The target is a DinB family protein from a Chloroflexota bacterium.

Target sequence: MTTRAELIQQLDAAYEDYRSAVAGLDEPHFDKKWLAGQWGAREITAHITGWLGTLAGGLERMSRGEKPAPEGEDWTVPDPYNATFASHAKGKKHAQILEELEHGMDSFKKAAMMVPEERYGDGKTANRIFDGAGIEHFAEHAAVIRLWRNREGI

Starting binder sequence: DDDDDDDDNEFISAIMMGAKNKKDYKKMKPISKDLKKLLDKLDKDPSSITKEEYEKMKKAEKKLKKLGPLSPLGAKAMLKLEAYEKQ

The predicted pose of the binder on its target:
Amino acid sequence: MTTRAELIQQLDAAYEDYRSAVAGLDEPHFDKKWLAGQWGAREITAHITGWLGTLAGGLERMSRGEKPAPEGEDWTVPDPYNATFASHAKGKKHAQILEELEHGMDSFKKAAMMVPEERYGDGKTANRIFDGAGIEHFAEHAAVIRLWRNREGI
Amino acid sequence: DDDDDDDDNEFISAIMMGAKNKKDYKKMKPISKDLKKLLDKLDKDPSSITKEEYEKMKKAEKKLKKLGPLSPLGAKAMLKLEAYEKQ
């Protein structure tokens, strides 16, 4: 039902929604840590980029008839991956972090084009990867960021 | 419960939950499912939320905070419940 092109459209829309959610944050508010005292917009953004890249690799492996996760990796335990991805934001300005998110989007979409159209459809793994890597991932974090901004009056 | 199909579906779910380990992920899964339903009801009609449903949401948010403190669903619940309580 949902085509590859429609998933890309939904992903692009979710990306723009996320960009809208962080739009206008100055550097101090981008840096502020409020999610469990550990993360703020900086870390949230960086970890989405990390999963876009990791799951782009998953789509590439699927295009070769392999399982999405490499042998020896366990994506059902995301905490160490999230910690690593969040750490990639250290020492970078918010503009660079957002630029890297955009690059992650490009890489993910290129990988999605490697998976043949017949591998897409309701309930298929590629569709779930689009949801988890981007469509739902952006929407959930955008909603949380907006709730935080509303609470803080920013 | 088919292992291959469940494994393919579970890693996306686990990523979204931010689980610390497989044991916590398995605990978070039913809590997250129930909480999503109640939060959707809260969004649609705050006046429809019963005292029992409110207590369920608070309990679920507490559990998610412990099991996966970076979970966006847990954070959303915390912020929405805080706003609901102020009305």
């Amino acid at each position: 039902m949902t085509t590859r092109a429609e998933l890309i459209q939904q992903l692009d829309a979710a990306y723009e929604d996320y960009r809208s959610a962080v739009a206008g944050l100055d550097e101090p508010h981008f840096d502020k840590k409020w999610l469990a005292g550990q993360w703020g917009a900086r870390e949230i953004t960086a970890h989405i980029t990390g999963w876009l890249g990791t799951l782009a690799g998953g789509l590439e492996r699927m295009s070769r008839g392999e399982k999405p996760a490499p042998e020896g990796e366990d994506w059902t335990v995301p905490d160490p991956y999230n910690a690593t991805f969040a750490s990639h934001a250290k020492g970078k300005k918010h503009a660079q972090i957002l630029e890297e998110l955009e690059h992650g989007m490009d890489s993910f979409k290129k990988a999605a084009m490697m998976v043949p159209e017949e591998r897409y459809g309701d309930g298929k793994t590629a569709n779930r990867i689009f949801d988890g890597a981007g469509i739902e991932h952006f929407a959930e974090h955008a909603a949380v960021i907006r709730l935080w901004r509303n609470r803080e009056g920013i | 419960d088919d292992d291959d199909d469940d494994d393919d579906n579970e890693f996306i779910s686990a990523i979204m939950m931010g689980a610390k380990n497989k044991k916590d992920y398995k605990k978070m899964k039913p809590i997250s499912k129930d909480l999503k339903k109640l939060l959707d009801k809260l969004d649609k009609d705050p006046s429809s939320i019963t005292k029992e449903e409110y207590e369920k949401m608070k309990k679920a948010e507490k559990k998610l905070k412990k099991l996966g403190p970076l979970s966006p669903l847990g954070a959303k619940a915390m912020l929405k419940l805080e706003a609901y309580e102020k009305q």

Every structure and outcome described here is computed, and none has been measured.

## Position 9

Suppose N9G is introduced into the starting binder. What happens to its predicted binding? Probably very little. Asn9, in binder helix 2, lies against target Arg128 and hydrogen-bonds to it, whereas glycine only grazes it. That bond appears dispensable. The starting design remains the incumbent, the best so far.

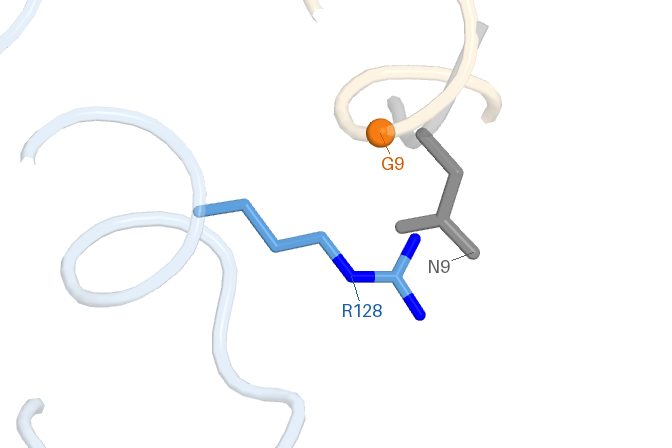
N9G beside target Arg128, with the old side chain gray, the new one orange and target residues blue. Each close-up shows one of several predicted models, with close polar atoms joined by dashes; the text follows the consensus of the predictions, so the two can differ.

## Positions 15 and 19

Is predicted binding lower or higher after I15V and A19E? Lower. In binder helix 2, the smaller valine keeps isoleucine's contact with target Trp51 and adds Trp75 and Pro78. In the following loop, Ala19's backbone hydrogen bond to target Asp79 disappears, and glutamate merely brushes Pro78. A negative charge near Asp79 may be unfavorable, but either substitution could be responsible. Neither is kept.

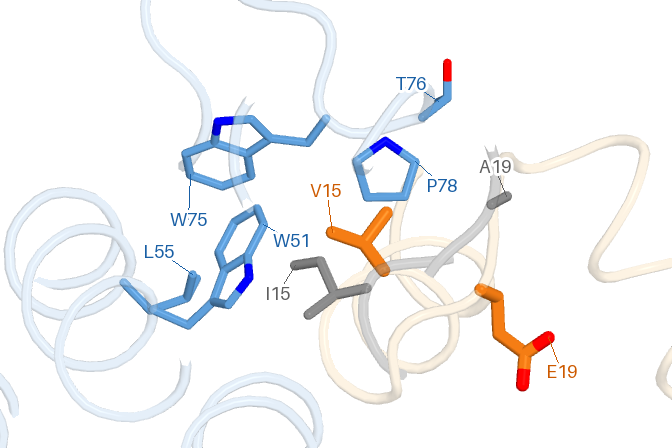
I15V and A19E with target Trp51, Leu55, Trp75, Thr76 and Pro78.

## Position 16

Is the predicted effect of M16L on affinity positive, negative or null? Positive. Met16, in binder helix 2, rests against target Glu136, His137 and Glu140. Leucine retains the first two and trades Glu140 for Gly132. Its compact, branched side chain may sit more snugly where glycine leaves room on the target helix. This variant becomes the incumbent.

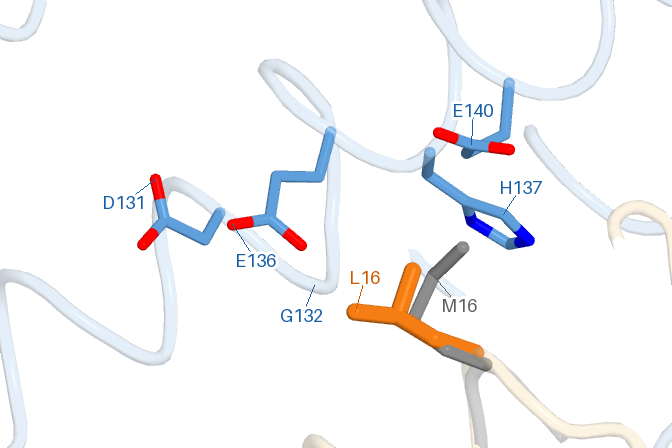
M16L with target Asp131, Gly132, Glu136, His137 and Glu140.

## Position 36

Determine whether predicted binding rises after K36R. No, it stays about level. Lys36, in binder helix 3, has no consistent target contact in the incumbent, while arginine forms a salt bridge with target Glu140. Exposure to water may offset what the charge pair gains. The incumbent stands.

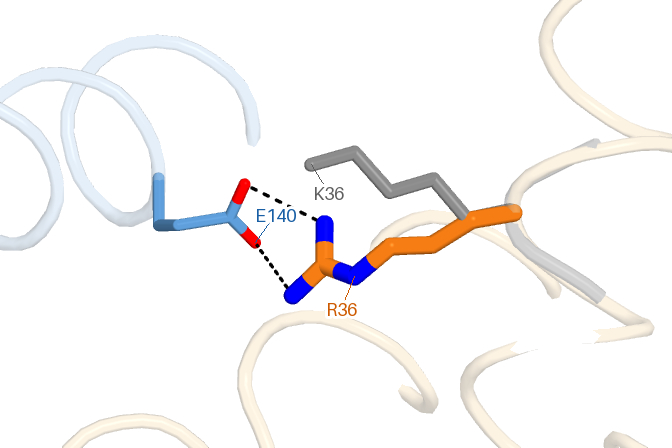
K36R with target Glu140.

## Positions 3 and 69

Suppose the binder receives D3E and P69Q. How does binding respond? It is expected to weaken. Position 3, in binder helix 1, makes no lasting target contact with either side chain. The binder's loop residue Pro69 skims target Leu35 and Ala36, whereas glutamine hydrogen-bonds to target Gln38. Losing proline's rigidity might outweigh that bond, though its role is not isolated. Both substitutions are dropped.

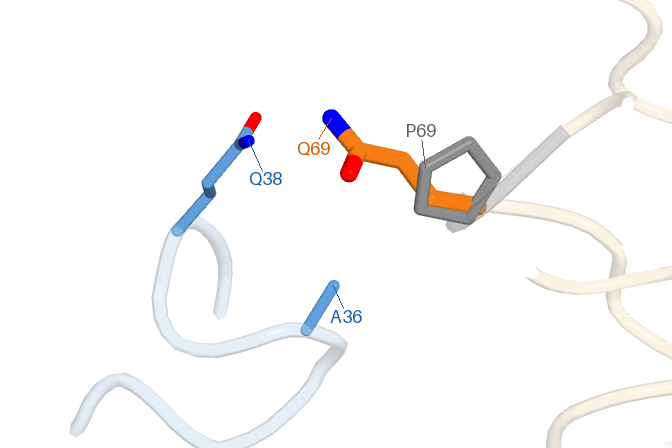
P69Q with target Ala36 and Gln38.

## Position 11

Does F11L leave predicted binding lower or higher? Lower. Phe11, in binder helix 2, nestles among target Leu55, Pro68, Trp75, Thr76 and Ile129. Leucine holds on to Trp75 alone. This largely hydrophobic patch seems to need the reach and broad face of an aromatic ring, so phenylalanine stays.

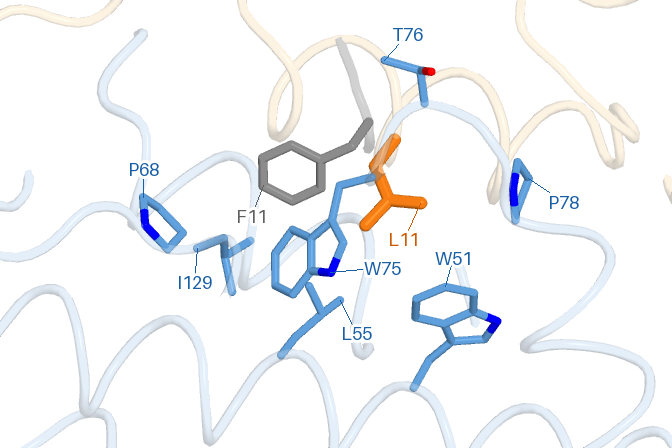
F11L with target residues including Leu55, Pro68, Trp75, Thr76 and Ile129.

## Positions 69 and 82

Is the modelled effect of P69V with E82M positive, negative or null? Strongly negative. Like proline, valine in the binder loop makes only glancing contact, here with target Ala36 and Gln38. In binder helix 5, Glu82 forms a salt bridge with target Arg151, which neutral methionine can only lean against. The lost charge pair is a plausible cause, but replacing Pro69 may also contribute. The incumbent is unchanged.

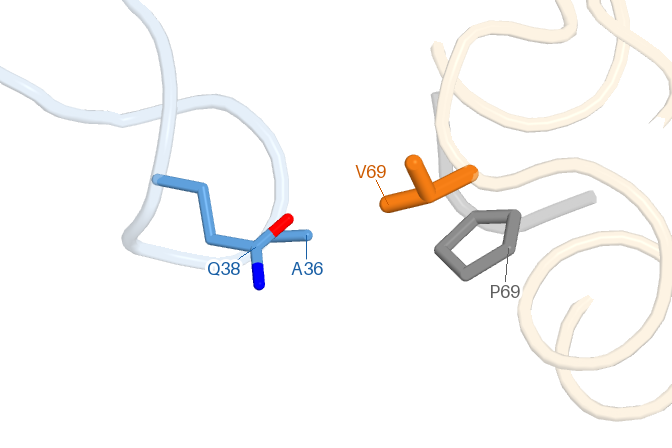
P69V with target Ala36 and Gln38.

## Positions 19 and 79

Determine whether A19R and L79I together raise predicted binding. No, it falls sharply. The binder's loop residue Ala19 lightly touches target Pro78 and Asp79. Arginine lies against target Thr76 and Pro78 and hydrogen-bonds to Thr76. In binder helix 5, isoleucine meets the same target residues as Leu79: Leu147, Trp148 and Arg151. These contacts do not explain the decline, and neither substitution is retained.

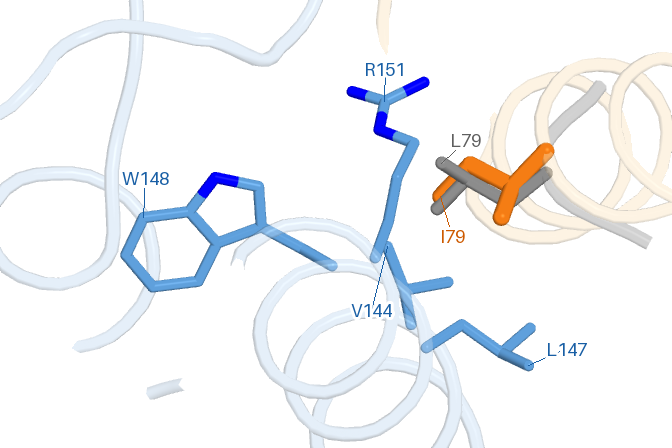
L79I with target Val144, Leu147, Trp148 and Arg151.

## Positions 10 and 16

Suppose E10M and L16M are made in binder helix 2. What happens to predicted binding? It hardly changes. Glu10 grazes target Thr76, and Met10 has no stable contact. The restored Met16 keeps leucine's contacts with target Gly132 and Glu136 but exchanges His137 for Asp131. Since leucine earlier outperforms methionine, removing Glu10 may compensate for its loss. The incumbent keeps Glu10 and Leu16.

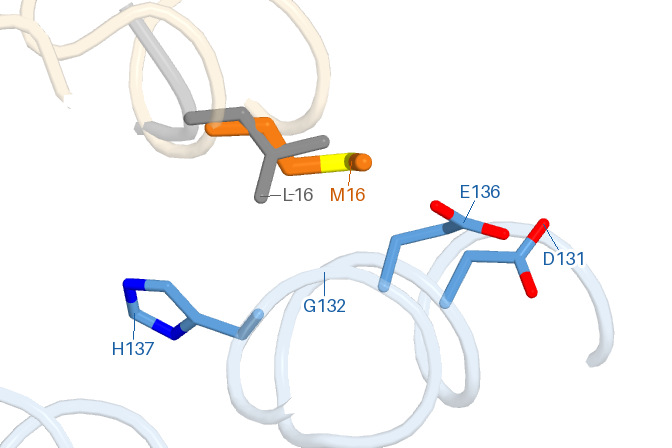
L16M with target Asp131, Gly132, Glu136 and His137.

## Positions 5 and 78

Is binding predicted to be lower or higher with D5T and M78D? Neither; it is essentially the same. Asp5, in binder helix 1, brushes target Gly123, and Met78, in binder helix 5, brushes target Arg151. Neither replacement engages the target consistently, suggesting that both positions are peripheral. The substitutions are not carried forward.

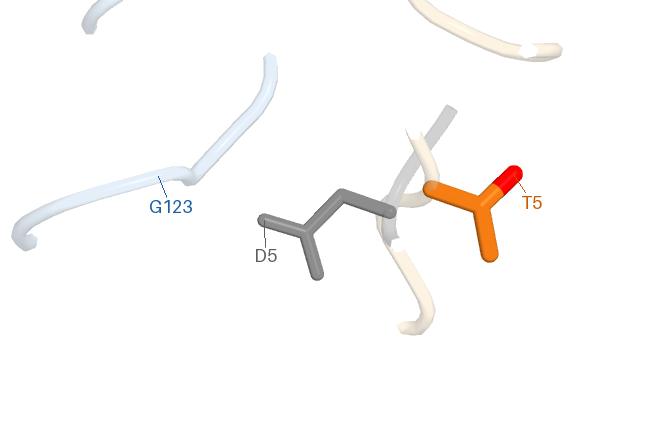
D5T with target Gly123.

## Positions 10 and 22

Do E10I and K22R have a positive, negative or null effect on predicted affinity? Positive. In binder helix 2, Ile10 only skims target Thr76, as glutamate does. In binder helix 3, Lys22 also skims Thr76, but arginine settles against it, adding a backbone-to-backbone hydrogen bond and further hydrogen bonding. Elsewhere, binder Ser13 gains a hydrogen bond to target Arg128. This variant cannot apportion the credit, and both substitutions enter the new incumbent.

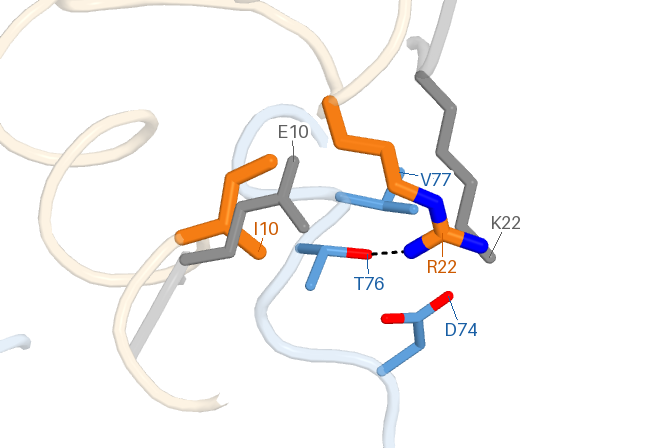
K22R and E10I with target Asp74, Thr76 and Val77.

## Position 76

Determine whether K76H increases modelled binding. No, it remains roughly flat. Lys76, in binder helix 5, forms a salt bridge with target Glu140 and rests on target Leu147. Histidine preserves only the Leu147 contact, while binder Leu16 now reaches Glu140. The salt bridge seems either minor or compensated for. Lysine stays.

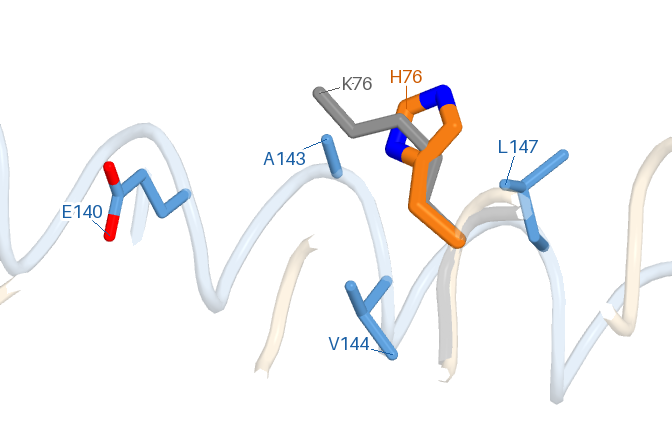
K76H with target Glu140, Ala143, Val144 and Leu147.

## Position 22

Suppose R22K restores lysine in binder helix 3. What becomes of predicted binding? It is little changed. Lysine keeps the close contact and backbone hydrogen bond with target Thr76, losing only arginine's additional hydrogen bonding. Arginine therefore seems unnecessary, which points to E10I as a source of the earlier gain, although Ile10's faint contact does not explain how. The incumbent retains Arg22.

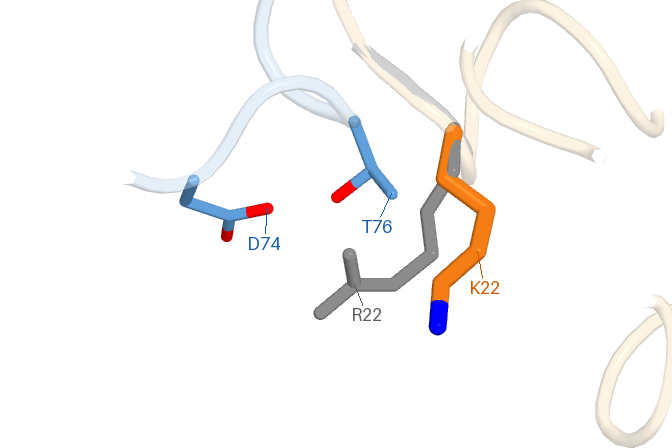
R22K with target Asp74 and Thr76.

## Positions 9 and 15

Is expected binding lower or higher after N9Y and I15W? Much lower. In binder helix 2, Asn9 lies against target Arg128, which tyrosine scarcely reaches. Trp15 keeps isoleucine's contacts with target Trp51 and Pro78 and extends to Leu55 and Gly132. Meanwhile, hydrogen bonds vanish between binder Ser13 and target Arg128, and between the backbones of binder Lys20 and target Asp79. The bulky rings may unseat the helix, though neither can be blamed individually. Both are discarded.

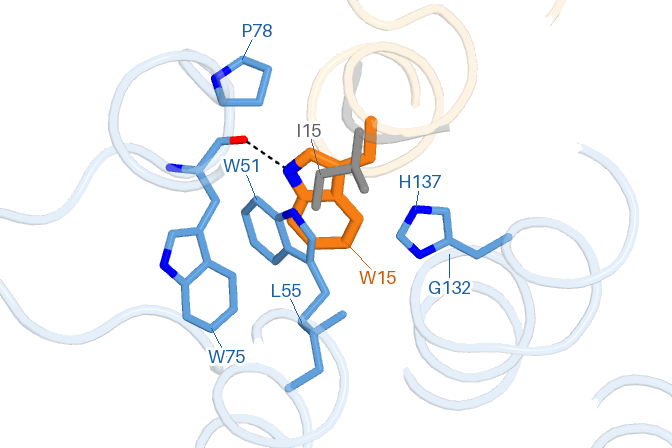
I15W with target residues including Trp51, Leu55, Pro78 and Gly132.

## Positions 72 and 79

Is the computed effect of P72H and L79I on affinity positive, negative or null? Negative. In binder helix 5, His72 preserves proline's contacts with target Glu140 and His141 and adds a hydrogen bond to Glu140. Ile79 again matches leucine's contacts, while binder Leu70 shifts from target Leu35 to Asn82. Both variants containing L79I fare worse, perhaps because isoleucine's branching near the backbone suits a helix less well, but it is never tested alone. The incumbent stands.

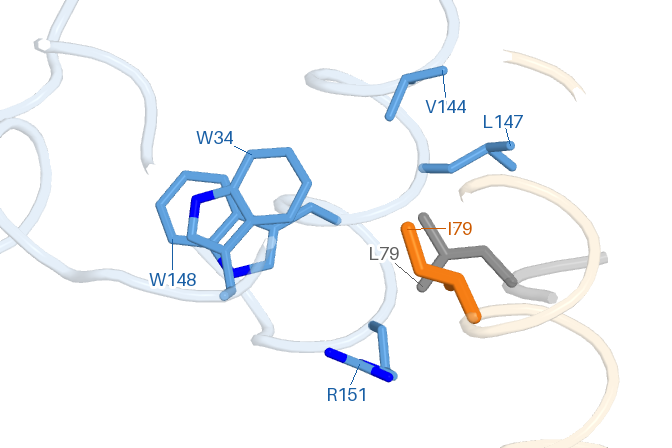
L79I with target Trp34, Val144, Leu147, Trp148 and Arg151.

## What the target wants

The best design overall carries E10I, M16L and K22R, and is predicted to bind far better than the starting design.

Final binder sequence: DDDDDDDDNIFISAILMGAKNRKDYKKMKPISKDLKKLLDKLDKDPSSITKEEYEKMKKAEKKLKKLGPLSPLGAKAMLKLEAYEKQ

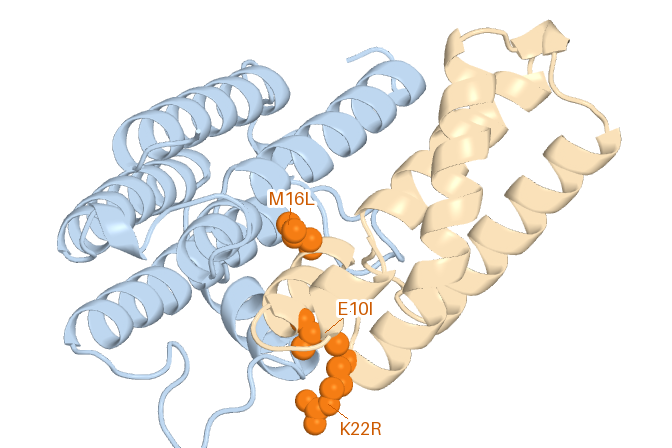
The final complex, with the target pale blue, the binder pale orange and side chains that differ from the start shown as orange spheres.

The predictions favor a hydrophobic face on binder helix 2. It offers aromatic Phe11 to target Trp75 and Thr76, Ile12 to target Leu55 and Ile129, medium-sized Ile15 to target Trp51 and Pro78, and compact Leu16 to the target helix around Gly132. Isoleucine appears preferable to glutamate at binder position 10. Binder Lys20 and Arg22 make backbone hydrogen bonds to target Asp79 and Thr76, respectively, and lysine serves about as well at 22.

Binder helix 5 supplies the other main surface, with Pro72 against target Glu140 and His141, Leu79 against target Leu147 and Trp148, and acidic Glu82 paired with target Arg151. Just before it, binder Leu70 rests on target Leu35 and Trp39.

The predictions argue most directly against shrinking Phe11 or returning to Met16 alone. Evidence from paired substitutions also cautions against bulky aromatics at binder positions 9 and 15, valine at 15, long charged residues at 19, isoleucine at 79, and removing Pro69, Pro72 or Glu82. An added hydrogen bond or salt bridge does not reliably improve predicted binding to this target.